# A helical minibinder for aspartyl beta-hydroxylase

Target, aspartyl beta-hydroxylase from Sphingomonadaceae: MSAPELQRQLGTCERHERFSAQAMAAAGRLGLTLAPDALAPRARARAASVVPTPAWPPLEWLPVRIVDSDDGPLVDWAYFGDDPLKDSFFEDSMQRALARPFNRVFRHVTKLDDFIDNAPDDGAAAPLRGLVYHMSRCGSTLVAQMLGALPATLSLSEPGPFDAAVRLAMAGAGLRGDRGTALLRAMASALGRARHGERQCFIKLDSWHILAFPLIHAALPHVPWVYLFRDPVEVLVSQMRMRGYQTVPSLVPGGLYGIDDDLPGPEDLCARIFAKHHEAAIQALARWHGLVIDYADLPEAFVDRIAPHFRLSLTCAERAAVERAGRWDAKAPADLFVPDSAQKQHRASRAVLEAVRRNLRDLHAELGRRLIRPQPHPH

Starting binder, 64 residues: MTREERRKILKDFYNLFLENKEKIEEYIKNNDLDNPEDREELEEMLYDMIYFMYKMMYRYEERL

Predicted structure:
Amino acid sequence: MSAPELQRQLGTCERHERFSAQAMAAAGRLGLTLAPDALAPRARARAASVVPTPAWPPLEWLPVRIVDSDDGPLVDWAYFGDDPLKDSFFEDSMQRALARPFNRVFRHVTKLDDFIDNAPDDGAAAPLRGLVYHMSRCGSTLVAQMLGALPATLSLSEPGPFDAAVRLAMAGAGLRGDRGTALLRAMASALGRARHGERQCFIKLDSWHILAFPLIHAALPHVPWVYLFRDPVEVLVSQMRMRGYQTVPSLVPGGLYGIDDDLPGPEDLCARIFAKHHEAAIQALARWHGLVIDYADLPEAFVDRIAPHFRLSLTCAERAAVERAGRWDAKAPADLFVPDSAQKQHRASRAVLEAVRRNLRDLHAELGRRLIRPQPHPH
Amino acid sequence: MTREERRKILKDFYNLFLENKEKIEEYIKNNDLDNPEDREELEEMLYDMIYFMYKMMYRYEERL
């Protein structure tokens, strides 16, 4: 049995007992002696305790984290096999992979400089065909699921390693400029590795990444992009029910929101955050060819506008697969997708309406005008 | 990242967790959990909390 076949055999074991039995059998065939506790159940060791390897791991490994160490940042990898990454978010897929016994025993860590410098020039990455920016709670997960319903397609939904790379490139000394854009390209390539015959890749970004648009665009200048937005009243109603982490300014680098003081209340906090997202999107649209999409036009706008913009020519079968995916709740796939715009309008408090009026009305109107005038200056 | 920056991030995550926990507790108190629609809303709120915890675990764990 070849080393790649052995790795796949061991790496796909879900239960420790099966993993242990197969690993002991393989060791016996290879004449290897294992330490008494080599296969004992264990927590995943910290990446900083692993001896780094300069080369990228084999194709079926993906980056999962960037971590600090005494010798600089490290990229931590894990074995995914041919997992198609069909969960609502990258972290859901990562949680399943990291729960497998193989990933607790076998490690691969690269230094960040080696990650950048040793990226293979072998064409193994599926071409990145589109980027999805968004304001939050505006249908982005639905769009990512529709993209993932296409055959031979990798849809990366808010991948944490890419977020970590963006944060480092914006904040870290020695990573600004060409090194920072090289890091983003390397990370997109590593996450986009074609492990199951994928021929194209899409990334749905974190909502705050629109604030990093100049950096991401400098790294990926030829990749088409969209910005998804929604009636800000509806977005704030959603946040007032359950606030997302993106409404905590300390979780975004360098005080990009400019919100460092005591805040007048959660409605105004969220509204100011989403105003910054809209301002960044409008600035990007003023210079670069992008597409804005209103939540109210989903799911139909996927076929009618997003697919042509990403240069996707959908067959009848592909269109049907996308439409089926568009009928399911992206966070809870067993549930049907039901638009809730009218319900959210009825539930809006006075505080929400005032926060929207103060912070978001004019910006929302500006984005709306771009729905009917879709041609910024081309490049 | 400084120790102080790590502590602020952890504190801000914890405070958001507490806020959302209160939202879930209020929902349970004020709604009929024998009603399937009310159970589905609670399940969505719990999924949002679990996803929040995944972000904390996998994006910040080794920095804390």

The binder's first helix lies along the target stretch from Met240 to Leu251. Its second helix runs from target Arg241 and Lys331 past Tyr245 and an acidic patch (Glu91, Asp92, Glu158, Asp206), ending in a short tail near target Arg65. All structures and binding outcomes here are computed, not measured. Each variant is built on and compared with the reference, the best design so far.

## Around target Met242 and Glu158

With valine in place of Met45, on helix 2, predicted affinity is far lower. Methionine rests against target Met242, while the variant has no reliable pose. The shorter, branched valine probably cannot reach that partner, and it also suits a helix less well.

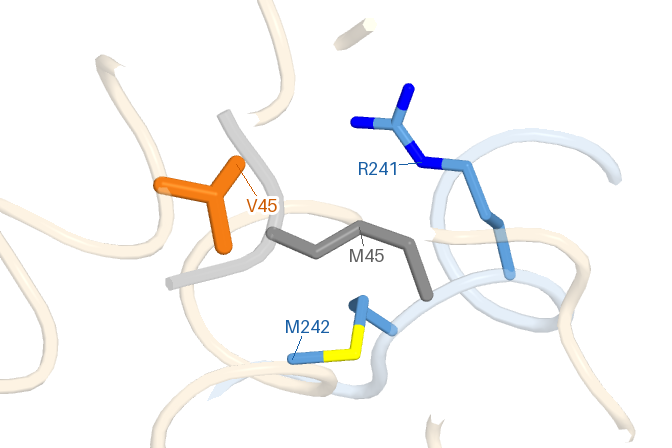
Valine in place of Met45 near target Arg241 and Met242, overlaid on the earlier pose, with the old side chain gray, the new one orange and target residues blue. Dashes in these pictures mark polar contacts in a single prediction; the text follows the consensus of the predictions, so the two can differ.

Valine in place of Ile24, phenylalanine in place of Tyr51 and glutamate in place of Lys55 make a poorer predicted binder, again without a dependable pose. In the reference, Ile24 touches target Met242, while Tyr51 hydrogen-bonds to target Glu158 and Lys55 forms a salt bridge with it. Losing the hydroxyl and putting an acid beside an acid could both hurt, but the effects cannot be separated.

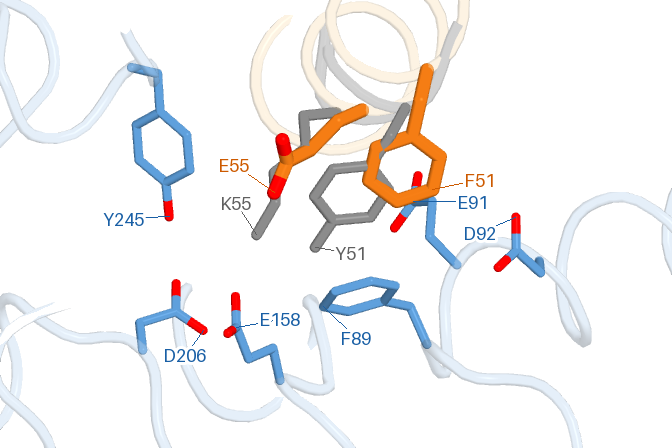
Phenylalanine in place of Tyr51 and glutamate in place of Lys55, with target Phe89, Glu158 and Tyr245.

## Helix 2 and the tail

Arginine in place of Tyr47, midway along helix 2, improves predicted binding, and this variant becomes the reference. Tyrosine hydrogen-bonds to target Asp92 and leans on target Lys331, whereas arginine finds no lasting partner. Binder Leu16 gains target Tyr245, but binder Asp48 loses its salt bridge to target Arg241. These contacts do not explain the gain.

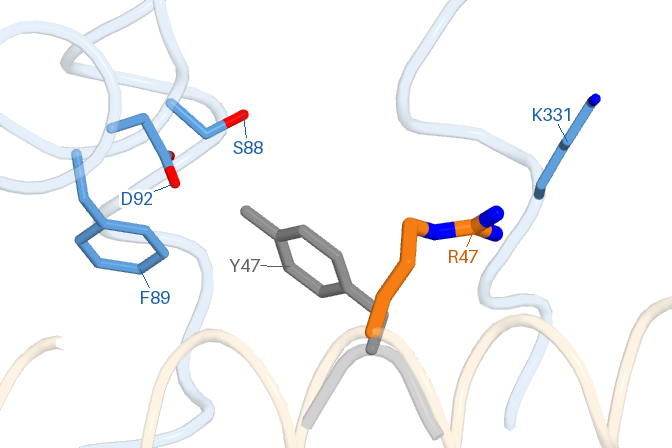
Arginine in place of Tyr47, near target Phe89, Asp92 and Lys331.

The modelled interaction gets much weaker with serine in place of Tyr58, histidine in place of Tyr60 and glutamine in place of Glu62. Tyr58 covers target Glu91, Met94, Gln95 and Leu98; serine only grazes Glu91. His60 lacks the tyrosine's hydrogen bonds to target Arg167 and the Leu251 backbone. In the tail, Gln62 still touches target Val67 but drops the bond to the target's Ala47 backbone. Losing both large rings at the helix end is a plausible cause.

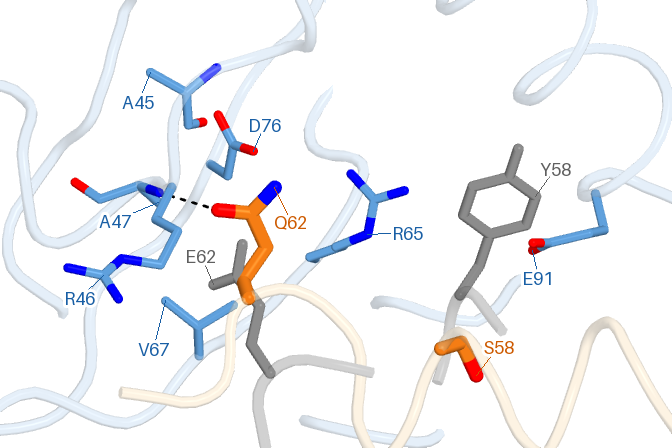
Serine in place of Tyr58 and glutamine in place of Glu62, with target Ala47, Arg65, Val67 and Glu91.

## Packing along both helices

A variant with aspartate in place of Asn20, threonine in place of Tyr51 and leucine in place of Tyr54 is expected to be a far weaker binder. No trustworthy pose emerges. In the reference, Asn20 touches target Met242 and bonds to the target's Arg243 backbone, Tyr51 lies on target Phe89 and Asp92, and Tyr54 meets target Gln95. Aspartate lacks the amide's hydrogen-bond donor and the other replacements are smaller, so any of them may contribute.

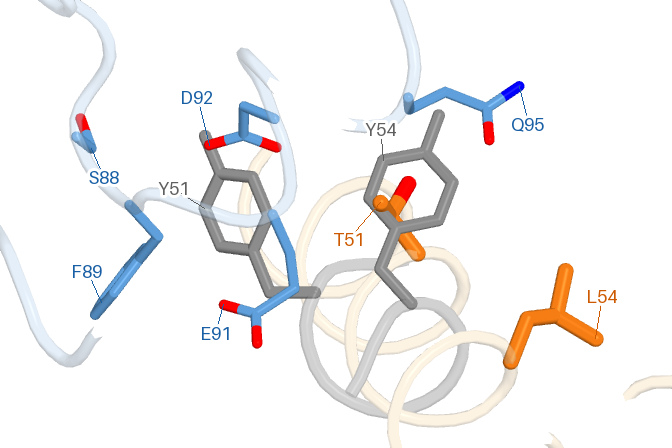
Threonine in place of Tyr51 and leucine in place of Tyr54, overlaid on the earlier pose near target Phe89, Asp92 and Gln95.

Serine in place of Leu16, alanine in place of Ile24 and phenylalanine in place of Tyr54 sharply reduce predicted binding, leaving the pose uncertain. On helix 1, Leu16 normally fits against target Arg243, Tyr245 and Val248, and Ile24 against target Met242. Shrinking both probably removes useful nonpolar surface, though the hydroxyl lost near target Gln95 may matter too.

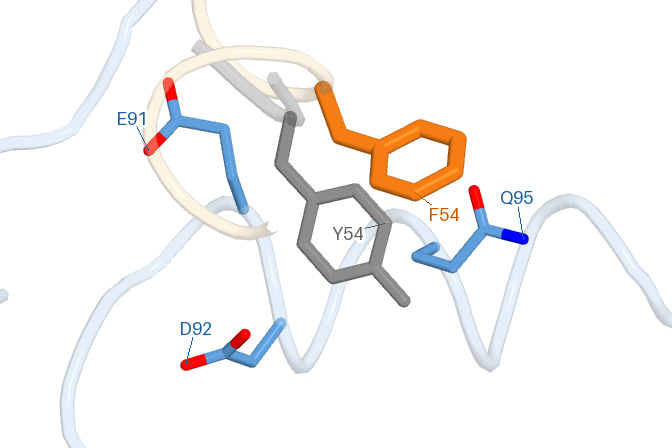
Phenylalanine in place of Tyr54, overlaid on the earlier pose beside target Glu91, Asp92 and Gln95.

## Charged contacts across the site

Predicted binding is essentially unchanged by alanine in place of Glu40, arginine in place of Tyr54 and glutamine in place of Glu62, so the reference stays. Position 40 has no stable partner either way. The pose shifts, with Arg54 trading target Gln95 for packing on Glu91 and a salt bridge to Asp92, and Gln62 moving from target Ala47 and Val67 to Ala164. Gains and losses may cancel.

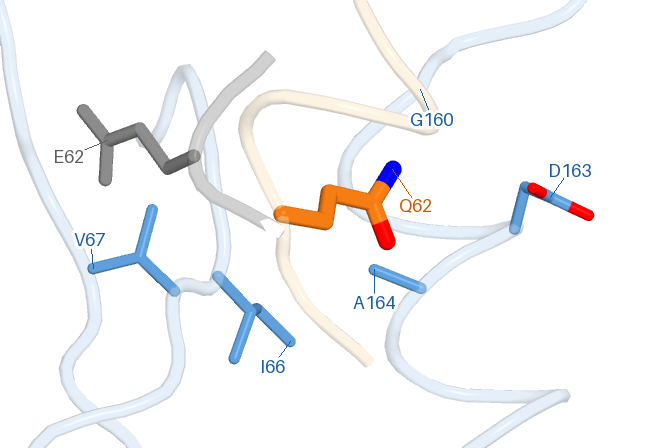
Glutamine in place of Glu62 near target Val67, Asp163 and Ala164, with the old binder laid onto the new pose.

Histidine in place of Asp48, on helix 2, lowers predicted affinity. Aspartate only brushes target Met242, while histidine packs against it and bonds to the target's Arg243 backbone. However, the binder shifts: Lys55 exchanges target Glu158 for Asp206, Arg59 nears the like-charged target Arg167, and helix 1 loses contacts with target Val248 and Ser250. The local gain seems to carry a cost elsewhere.

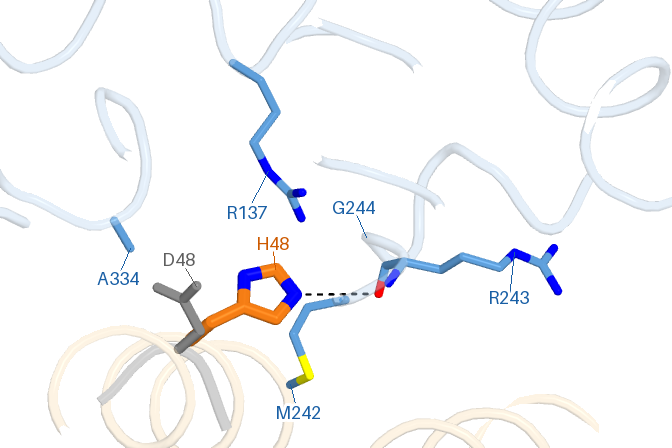
Histidine in place of Asp48, with target Arg137, Met242 and Arg243.

Together, glutamate in place of Asp12, arginine in place of Lys55 and lysine in place of Glu61 weaken the modelled interaction. Glu12 keeps the aspartate's contacts with target Val248 and Ser250. Arg55 retains target Glu158 and Tyr245 and adds a salt bridge to Glu91. Lys61, though, gives up the salt bridge to target Arg65, and binder Leu16 leaves target Tyr245 and Val248. These losses may outweigh the added contacts.

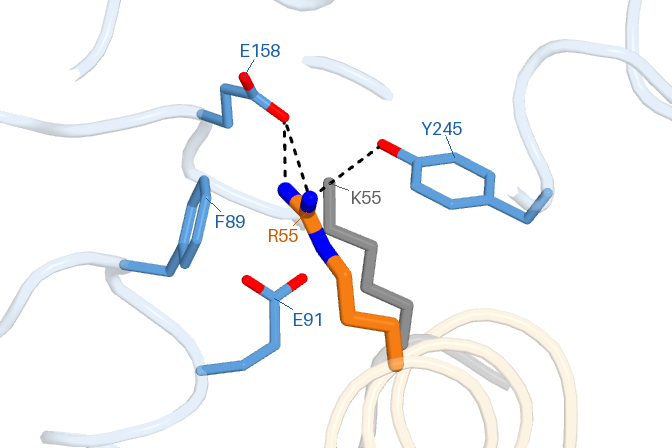
Arginine in place of Lys55, among target Glu91, Glu158 and Tyr245.

Phenylalanine in place of Glu61 alone also gives a poorer predicted binder. The tail's salt bridge to target Arg65 disappears and the ring finds no regular partner, while binder Tyr60 loses its bond to the target's Leu251 backbone. In this setting the acid appears to help hold the tail.

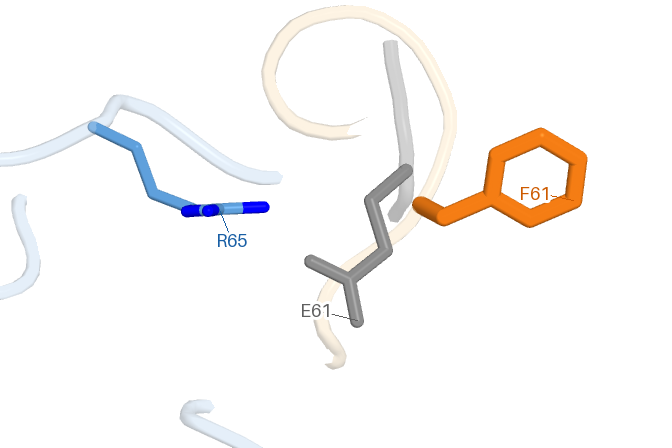
Phenylalanine in place of Glu61, beside target Arg65.

## Along the target's Arg241 to Leu251 stretch

Predicted affinity is lower with asparagine in place of Asp12, tyrosine in place of Phe52 and histidine in place of Tyr58. Asn12 preserves the contacts with target Val248 and Ser250. Tyr52 leaves target Tyr245 for Gly244 and a hydrogen bond to Arg137. His58 touches target Met94 and bonds to Gln95 but no longer reaches Glu91 or Leu98. Reduced aromatic packing is a possible explanation.

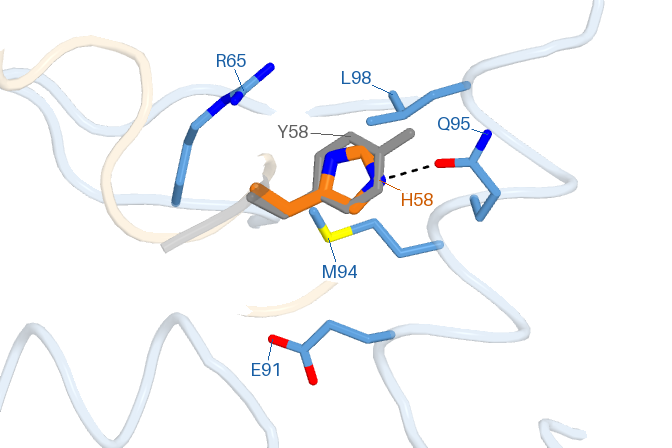
Histidine in place of Tyr58, with target Glu91, Met94, Gln95 and Leu98.

Methionine in place of Phe13, phenylalanine in place of Tyr27 and histidine in place of Asp48 strengthen the modelled interaction, and all three enter the reference. On helix 1, Phe13 only skims target Leu251, whereas flexible Met13 settles on target Tyr245. Position 27, previously free of contacts, now grazes target Arg241. His48 again engages target Met242 and the Arg243 backbone. Since histidine alone is unfavorable, the helix 1 substitutions presumably either accommodate it or outweigh it.

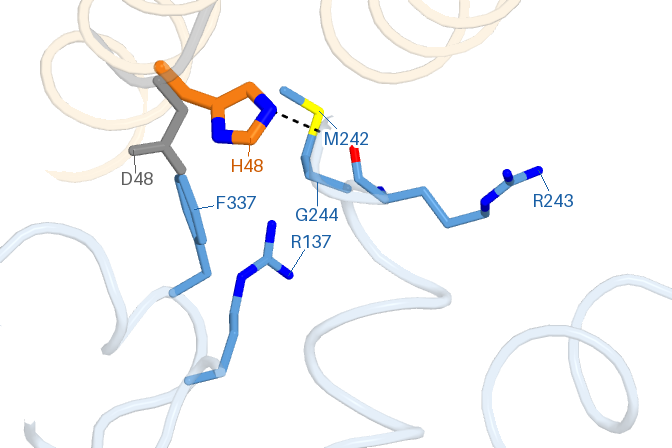
Histidine in place of Asp48, near target Arg137, Met242, Arg243 and Gly244.

Asparagine in place of Phe52, on helix 2, leaves predicted binding about the same and is not kept. It still touches target Tyr245, adds Gly244 and bonds to the target backbone at Arg243 and Tyr245, while binder His48 loses its own backbone bond. Well-placed hydrogen bonds can apparently stand in for the ring.

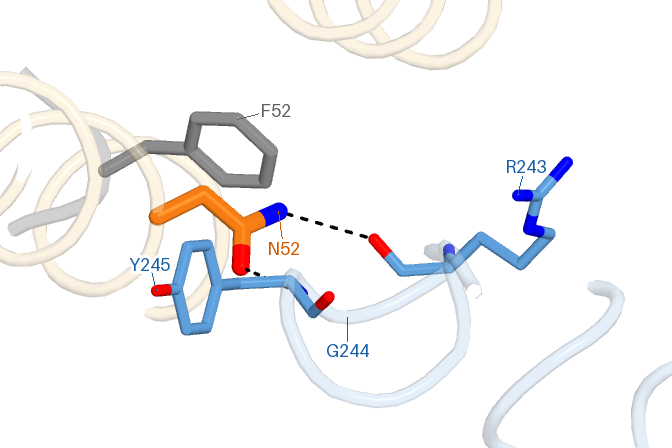
Asparagine in place of Phe52, against target Arg243, Gly244 and Tyr245.

Glutamate in place of Leu16, leucine in place of Phe27 and glutamine in place of Glu44 yield a much poorer predicted binder. Glu16 keeps target Arg243 and adds Val248, Leu27 loses the light touch on target Arg241, and Gln44 hydrogen-bonds to that arginine where glutamate only skirted target Ala330, Ala332 and Leu336. Binder Asn20 loses its bond to the target's Arg243 backbone. A charge against nonpolar Val248 may be costly, but the contacts do not clearly account for so large a drop.

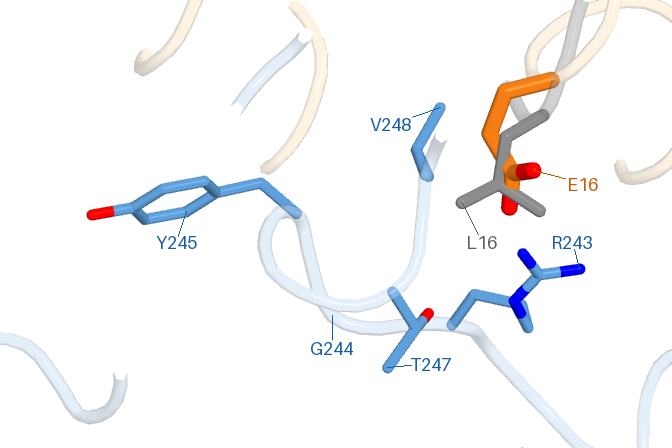
Glutamate in place of Leu16, with target Arg243, Tyr245 and Val248.

## Target Ser250, Asp92 and Arg65

With alanine in place of Ile9, arginine in place of Tyr54 and phenylalanine in place of Glu61, the design is expected to be a stronger binder and becomes the reference. Ala9 loosens helix 1's contact with target Ser250 and Leu251. Arg54 swaps target Gln95 for a salt bridge to Asp92. Glu61 now holds target Arg65 only through its own backbone, a bond Phe61 keeps, which may explain why the ring is tolerated here. As the pose shifts, binder Met45 gains target Arg241 and binder Tyr51 bonds to target Glu158. No single substitution can take the credit.

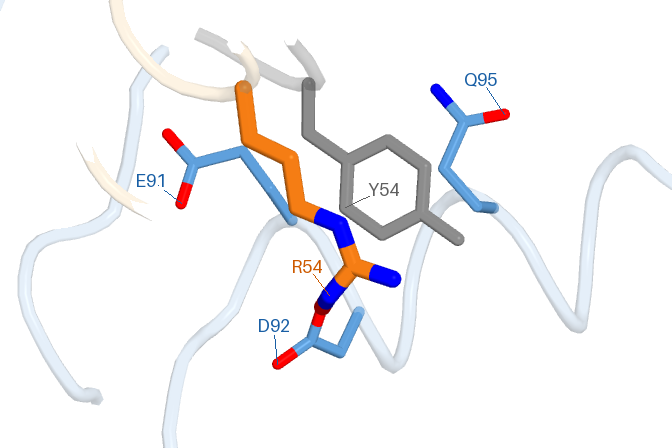
Arginine in place of Tyr54, facing target Glu91, Asp92 and Gln95.

## What the predictions favor

This variant is the best overall, with a confidently modelled interface and far higher predicted affinity than the start. It carries Ala9, Met13, Phe27, Arg47, His48, Arg54 and Phe61.

Final binder: MTREERRKALKDMYNLFLENKEKIEEFIKNNDLDNPEDREELEEMLRHMIYFMRKMMYRYFERL

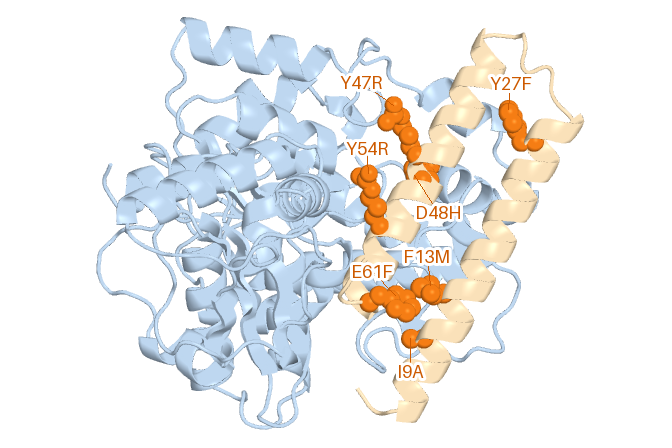
The final complex, with the target pale blue, the binder pale orange and side chains that differ from the start as orange spheres.

The predictions favor nonpolar packing around target Met242, most clearly from binder Met45, supported by Ile24 and Met49. Leu16 and the Asn20 amide hold the target around Arg243. The acidic patch suits positive side chains at binder positions 54 and 55, with Tyr51 donating a hydrogen bond to target Glu158. Target Tyr245 accepts either phenylalanine or asparagine at binder position 52, and a large ring at 58 covers target Met94. Arginine is preferred to tyrosine at 47, for unclear reasons.

The models argue against shortening Met45. Less certainly, since these changes come in groups, they disfavor shrinking Leu16, Ile24, Tyr51 or Tyr58, and placing acids at 16, 20 or 55. His48 and Phe61 each reduce predicted binding alone yet belong to the best design, so they need to be judged alongside the other substitutions and the pose.